The target is a STAS domain-containing protein from an Acidobacteriota bacterium. The site is a mostly helical surface where nonpolar side chains lie among charged ones, and the binder was a 94-residue helical minibinder.

Target sequence: MEDSLQLNLEILAEQGIALIRCRGQLKFGKESQLLKKCVDSVLSQFSICVLSLTAIHQIDARGLGTLVACMEKSRSLGCLLLIGGASDKVRDLLRITRLNTVFEIYSSEFEAMQACGQAA

Starting binder: MRRRRRSSSDSLSPEEEREFFKLMDKWRESIVRALREKIKNGQFDIEEILFLAEFIEELKYEFPGESRRRYLSEFREELLEILREAKEELRKRQ

Predicted starting complex, target first:
């Protein structure tokens, strides 16, 4: 495990929807910038992006600010950004900041993907 | 035809700026109301208020520009005032 960057991102595409699986932590500037770049890239190709935070075990104020920036970016592009699951730690911080009232948050990747895939 | 655009780092059209502040005002009002209600009921947590103030300060990295940074500074100052109210309430209950 690398000491200076502790975030791994896996990008999947399914039924015209992009899924970003985040593993590790969203702290400090480096991890946050990596996520921002990934989301920017995905939103250039897809209009719907599901962000899975289930495997994020640490997030700080900078990481939360990055999520807000990603959401604002998606809105500016007319795209949809959803959260397809979050660890207990992340859920608590989303609740404290009331970002759980701003993001569409699902209990799992499966439920988020189902919600997006039911376009008809 | 009007379209949204991003040019230099902090330049927003009046419409883009209005949309930003409309979203931020709604969110800010929700936070402030909830915190003050918790203080009245004795159900507050100093560490949560401190975290919120730090979080608002960190948002300035994501939203450069004088008007947005000034707004976030005012929001943070409001949170610091709430923190002072919470600390006073904590001392009264001890």
């Amino acid at each position: 495990m690398e000491d200076s960057l502790q975030l791994n991102l896996e990008i999947l595409a399914e039924q015209g929807i992009a899924l970003i699986r985040c593993r590790g932590q969203l702290k400090f500037g480096k991890e946050s910038q990596l996520l921002k770049k990934c989301v920017d890239s995905v939103l250039s190709q897809f209009s719907i992006c599901v962000l899975s935070l289930t495997a994020i075990h640490q997030i700080d104020a900078r990481g939360l600010g990055t999520l807000v920036a990603c959401m604002e970016k998606s809105r500016s592009l007319g795209c949809l950004l959803l959260i397809g699951g979050a660890s207990d730690k992340v859920r608590d911080l989303l609740r404290i900041t009331r970002l759980n009232t701003v993001f569409e948050i699902y209990s799992s990747e499966f439920e988020a993907m189902q919600a997006c895939g039911q376009a008809a | 035809m009007r379209r949204r655009r991003r040019s230099s780092s902090d330049s927003l059209s009046p419409e883009e700026e209005r949309e930003f502040f409309k979203l931020m005002d709604k969110w800010r009002e929700s936070i402030v109301r909830a915190l003050r209600e918790k203080i009245k009921n004795g159900q507050f947590d100093i560490e949560e208020i401190l975290f919120l103030a730090e979080f608002i300060e960190e948002l300035k990295y994501e939203f450069p520009g004088e008007s947005r940074r000034r707004y976030l500074s005012e929001f943070r100052e409001e949170l610091l005032e709430i923190l002072r109210e919470a600390k006073e309430e904590l001392r009264k209950r001890q």

All structures and effects below were computed from models of the complex and scored at the interface, with nothing measured. Each step was compared with the baseline, meaning the best design up to that point. Substitutions are always in the binder.

Step 1 was F55→N in helix 2, where the phenylalanine lay against target A61, L64, V68 and T97. Predicted affinity was far lower, and the complex could not be modelled reliably. A small polar amide is probably a poor replacement for a ring covering such a nonpolar patch.

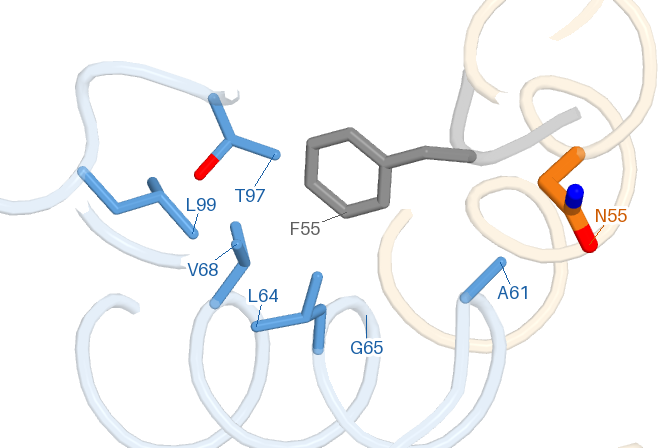
F55→N overlaid on the earlier pose near target A61, L64, V68 and T97, with the old side chain gray, the new one orange and target residues blue. The close-ups each come from a single predicted structure, whose polar contacts are dashed; the text counts only contacts that most of the models share.

Step 2 tried S30→D in helix 1, at a serine that hydrogen-bonded to target R98. This ranked higher and became the baseline. The aspartate rested against R98 and formed a salt bridge with it, so the gain plausibly came from charge pairing. Binder F51 also picked up target T97, and F55 reached target L99.

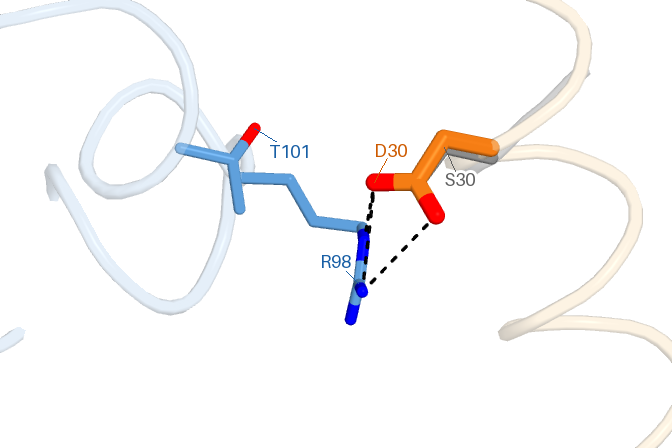
S30→D with target R98 and T101.

Step 3, E19→R, reversed the charge of a helix 1 residue that had no consistent contact with the target. The variant was predicted to bind worse. The arginine found no lasting partner either, so the contacts don't explain the drop.

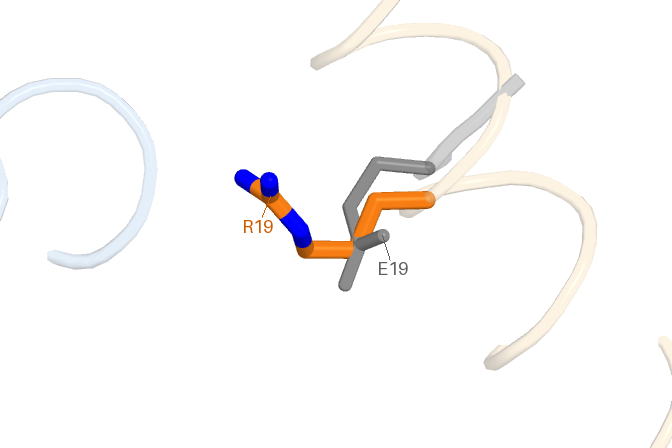
E19→R, with no target residue near enough to be drawn.

Step 4 made E62→A in helix 2. The glutamate had formed a salt bridge with target K36, hydrogen-bonded to T66 and leaned on G65 and A69. Predicted affinity fell. Alanine kept only the A69 contact, and the missing charge pair and reach probably both counted. Binder R6 gained target L77, but helix 1 lost contacts with R75 and R98, including the D30 salt bridge.

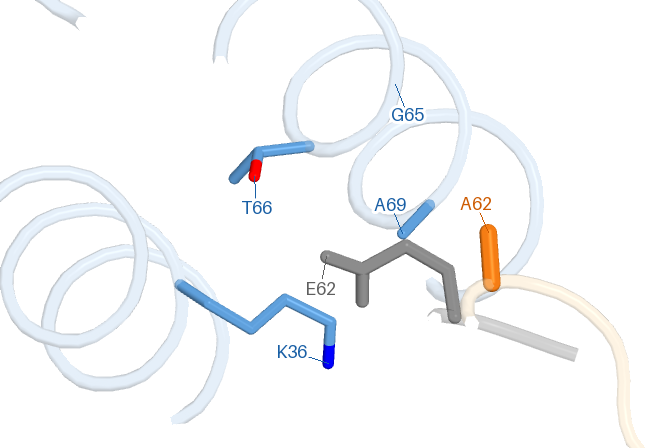
E62→A with target K36, G65, T66 and A69.

In step 5, L59→I changed a helix 2 leucine seated on target G65 and V68. It ranked far lower. Isoleucine only grazed those residues, and binder D30 and A34 lost their hold on R98. The two side chains are the same size, which suggests that branching next to the backbone gave the wrong shape for this spot.

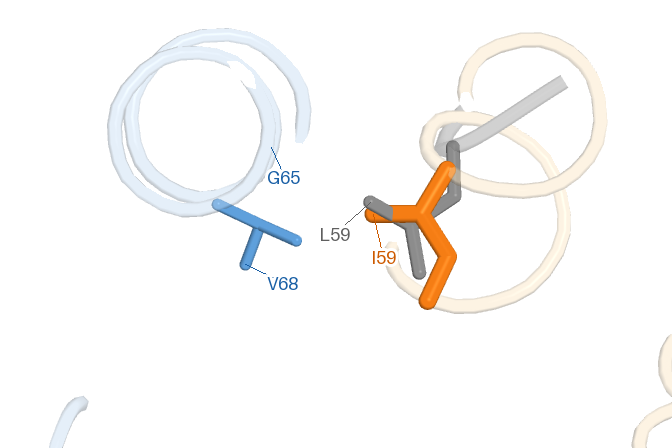
L59→I with target G65 and V68.

Step 6 combined E54→Q/E58→Q/L59→Q. E54 had touched target A61, E58 had contacted A61 and salt-bridged to R62, and L59 had covered G65 and V68. The design was predicted to bind far worse, with no trustworthy placement on the target. Losing a charge pair or making a hydrophobic contact polar could each do harm, and this step cannot separate them.

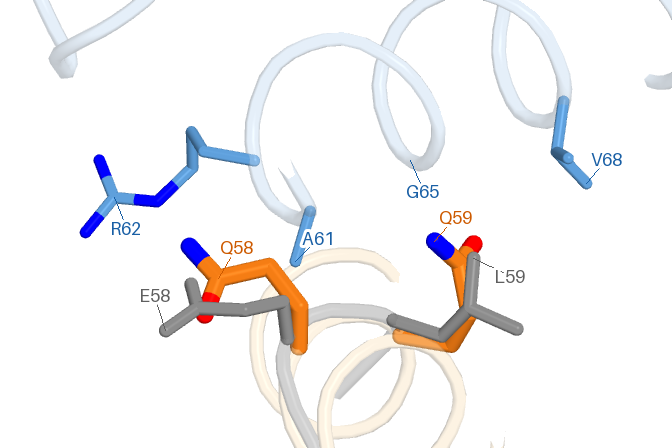
L59→Q and E58→Q overlaid on the earlier pose, with target A61, R62, G65 and V68.

Step 7 was F20→W/L23→F/L52→E. In helix 1, F20 had rested on target E72 and L23 on R75, while L52 in helix 2 had met I96 and T97. Predicted affinity was much lower, and the binding mode was uncertain. The larger rings may have crowded the interface, or the new carboxylate may have been unwelcome beside I96.

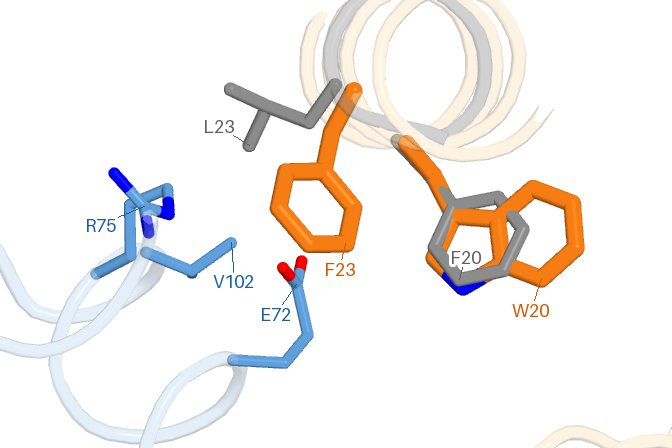
L23→F and F20→W overlaid on the earlier pose, with target E72, R75 and V102.

Step 8 brought in E16→D/E48→D/L52→I. E16 in helix 1 had no regular partner, E48 in helix 2 had touched target I96, and L52 had touched I96 and T97. The variant was predicted to bind better, and all three substitutions entered the baseline. D16 made a backbone hydrogen bond to target R75, while D48 and I52 both stayed on I96. Position 52 left T97, binder I31 gained it, and E62 lost its hydrogen bond to T66. A subtle reseating of the helices may have helped, but no single substitution can take the credit.

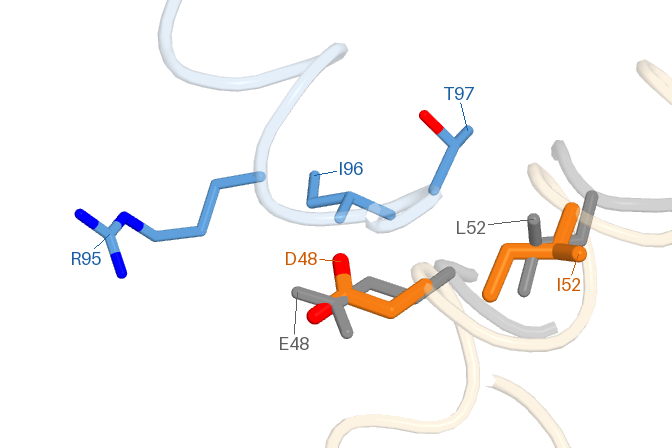
L52→I and E48→D with target R95, I96 and T97.

Step 9 tested D48→M, replacing the aspartate next to target I96. It ranked far below the baseline. Methionine still contacted I96, though binder L23 lost R75. The contacts explain little here, but since both acids had fared better, a negative charge may suit this position near target R95.

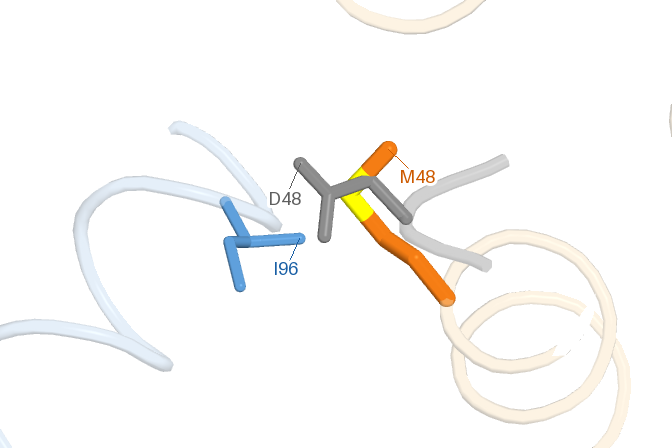
D48→M with target I96.

Step 10 returned to E19→R on the new baseline, where the glutamate just brushed target R75. Predicted affinity dropped sharply. The arginine made only glancing contact with R75 and S76, and binder E62 regained T66. Repulsion from R75 is conceivable, but the contacts don't establish it.

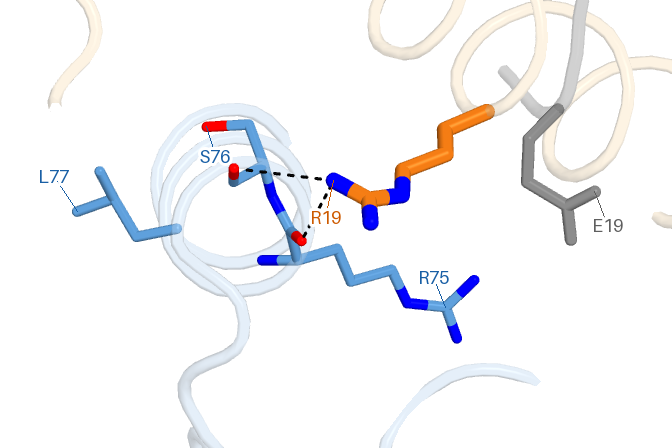
E19→R with target R75, S76 and L77.

Step 11 was S9→D, at a loop serine with marginal contact to target K73. Predicted affinity was essentially unchanged, and the substitution was not kept. The aspartate made no persistent contact, perhaps because the loop was too mobile to hold a salt bridge.

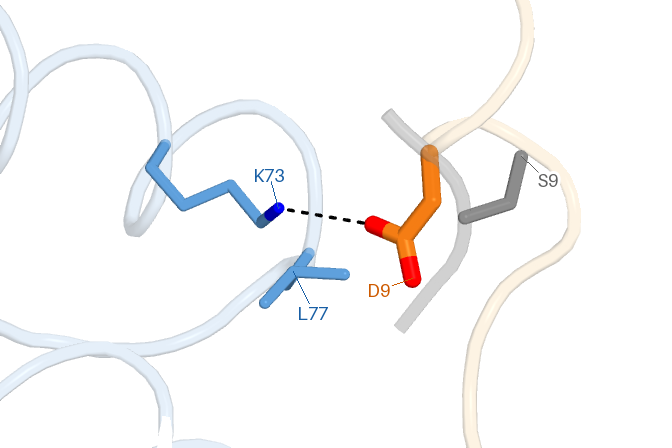
S9→D with target K73 and L77.

Step 12 grouped E19→R/F21→H/W27→L in helix 1. E19 had skimmed target R75, F21 had no stable contact, and W27 had hydrogen-bonded to the T97 backbone while lying on L99 and V102. The variant ranked about level with the baseline, which stayed in place.

R19 now lay against target E72, R75 and S76, H21 remained free, and L27 met R98 and L99. Binder L23 moved from R75 to V102, and E62 recovered T66, while the F20 contact with E72 and the D30 salt bridge disappeared. Gains and losses may have cancelled, and the cost of R19 seemed to depend on the accompanying substitutions.

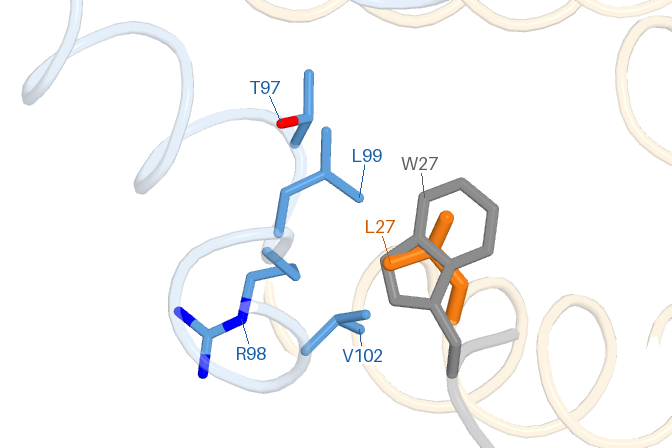
W27→L with target T97, R98, L99 and V102.

Step 13 applied F20→R/I31→V/I46→V. F20 had sat on target E72, I31 on T97 and R98, and I46 in helix 2 had no steady partner on the target. This was predicted to bind far worse and gave no dependable model of the complex. Losing the ring or trimming either isoleucine could have contributed.

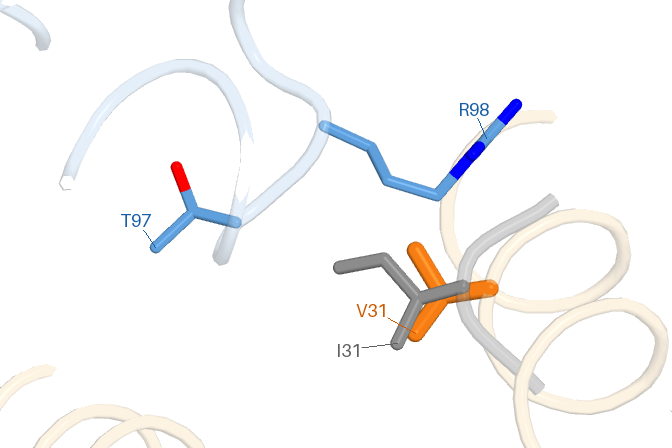
I31→V overlaid on the earlier pose, with target T97 and R98.

Step 14 took F20→R by itself, removing the ring that lay on target E72. It ranked much lower, so this substitution could account for much of the previous result. Despite the opposite charges, the arginine hardly reached E72. The phenyl ring probably supplied a flat packing surface that a flexible cation, with target R75 nearby, could not.

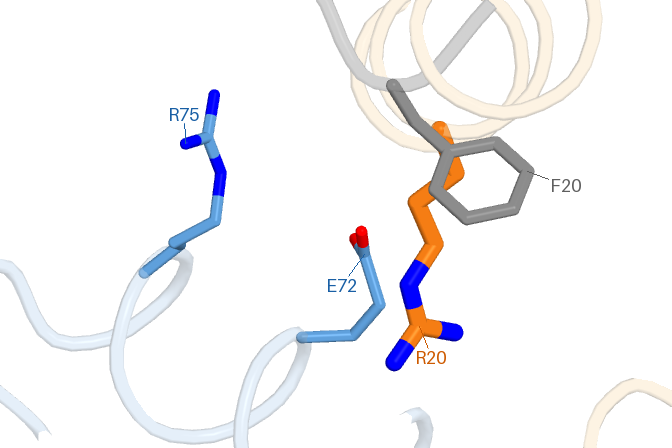
F20→R with target E72 and R75.

Step 15 was E19→R/F20→R/L80→K. E19 had been at the fringe of target R75, F20 on E72, and L80 in helix 3 had no consistent target contact. Predicted affinity was far lower, and the binder could not be placed with confidence. Each arginine had been costly alone, so the effect of K80 remained unknown.

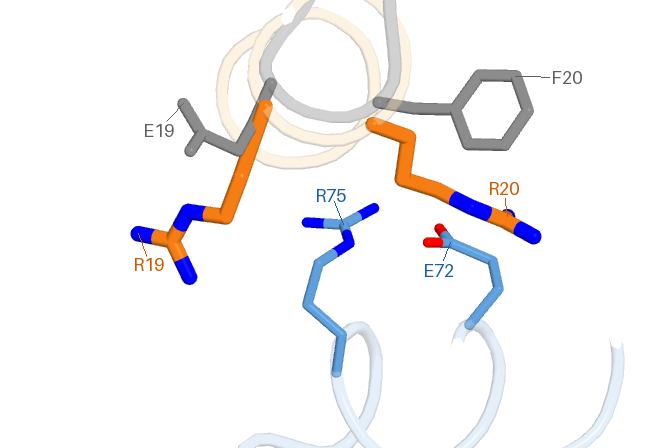
F20→R and E19→R overlaid on the earlier pose, with target E72 and R75.

Step 16 made R68→I at a helix 3 position with no lasting target contact. The design was predicted to bind about as well as the baseline and was not adopted. Isoleucine also stayed off the target, which likely explains the indifference, although binder E62 regained its bond to T66.

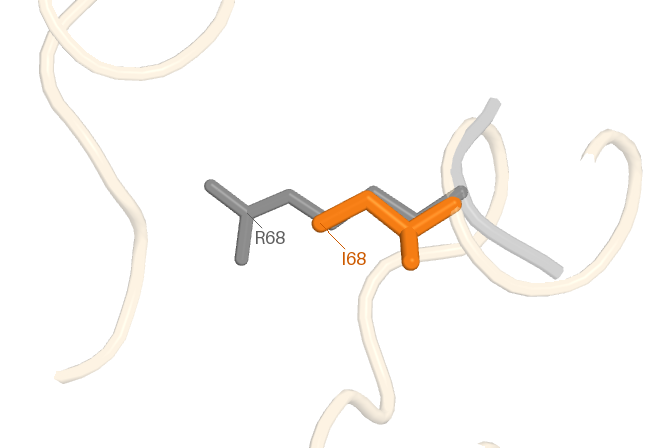
R68→I, with no target residue near enough to be drawn.

Step 17 tried S7→L, at a loop serine that grazed target L77. The ranking hardly moved, and the baseline was retained. Leucine made the same faint contact, suggesting that the loop did not hold it close enough to bury any useful surface. The bond from binder E62 to T66 again returned without apparent benefit.

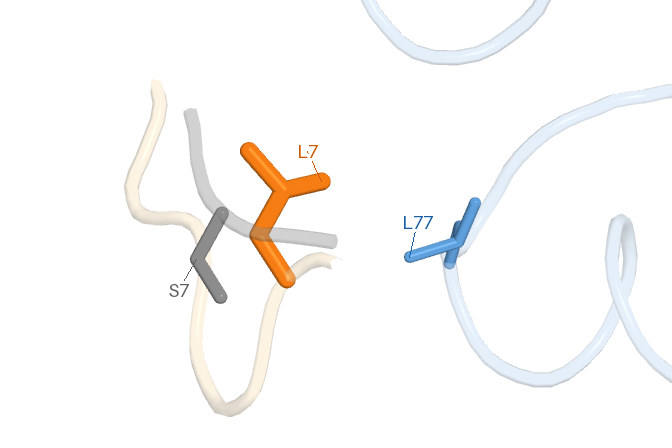
S7→L with target L77.

The best design was therefore the one from step 8, carrying E16→D/S30→D/E48→D/L52→I. It ranked far higher than the start, and its interface was predicted with confidence.

Final binder: MRRRRRSSSDSLSPEDEREFFKLMDKWREDIVRALREKIKNGQFDIEDILFIAEFIEELKYEFPGESRRRYLSEFREELLEILREAKEELRKRQ

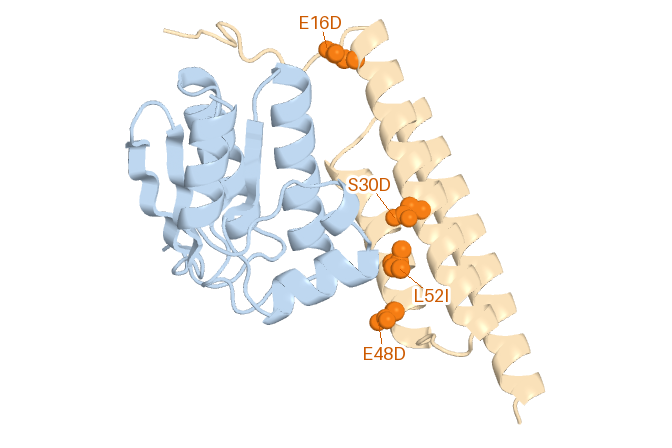
The final complex, with the target pale blue, the binder pale orange and side chains that differ from the start shown as orange spheres.

For this target, the predictions favored a hydrophobic center on binder helix 2. That meant an aromatic F55 over target L64, G65, V68, T97 and L99, and specifically leucine at 59 over G65 and V68. F51, I52 and F63 extended that surface, though none was tested alone. On helix 1, the models preferred the F20 ring against target E72, while W27 was replaceable, at least alongside other substitutions.

Around the center, the predictions favored acidic binder residues: D30 paired with target R98, E62 paired with K36, and D48 beside I96. E58 also paired with R62, but its contribution was never isolated.

They argued against a small polar residue at binder position 55, isoleucine at 59, alanine at 62, methionine at 48, and arginine at 20 or, on its own, at 19. The substitutions tried at 7, 9 and 68 made little predicted difference.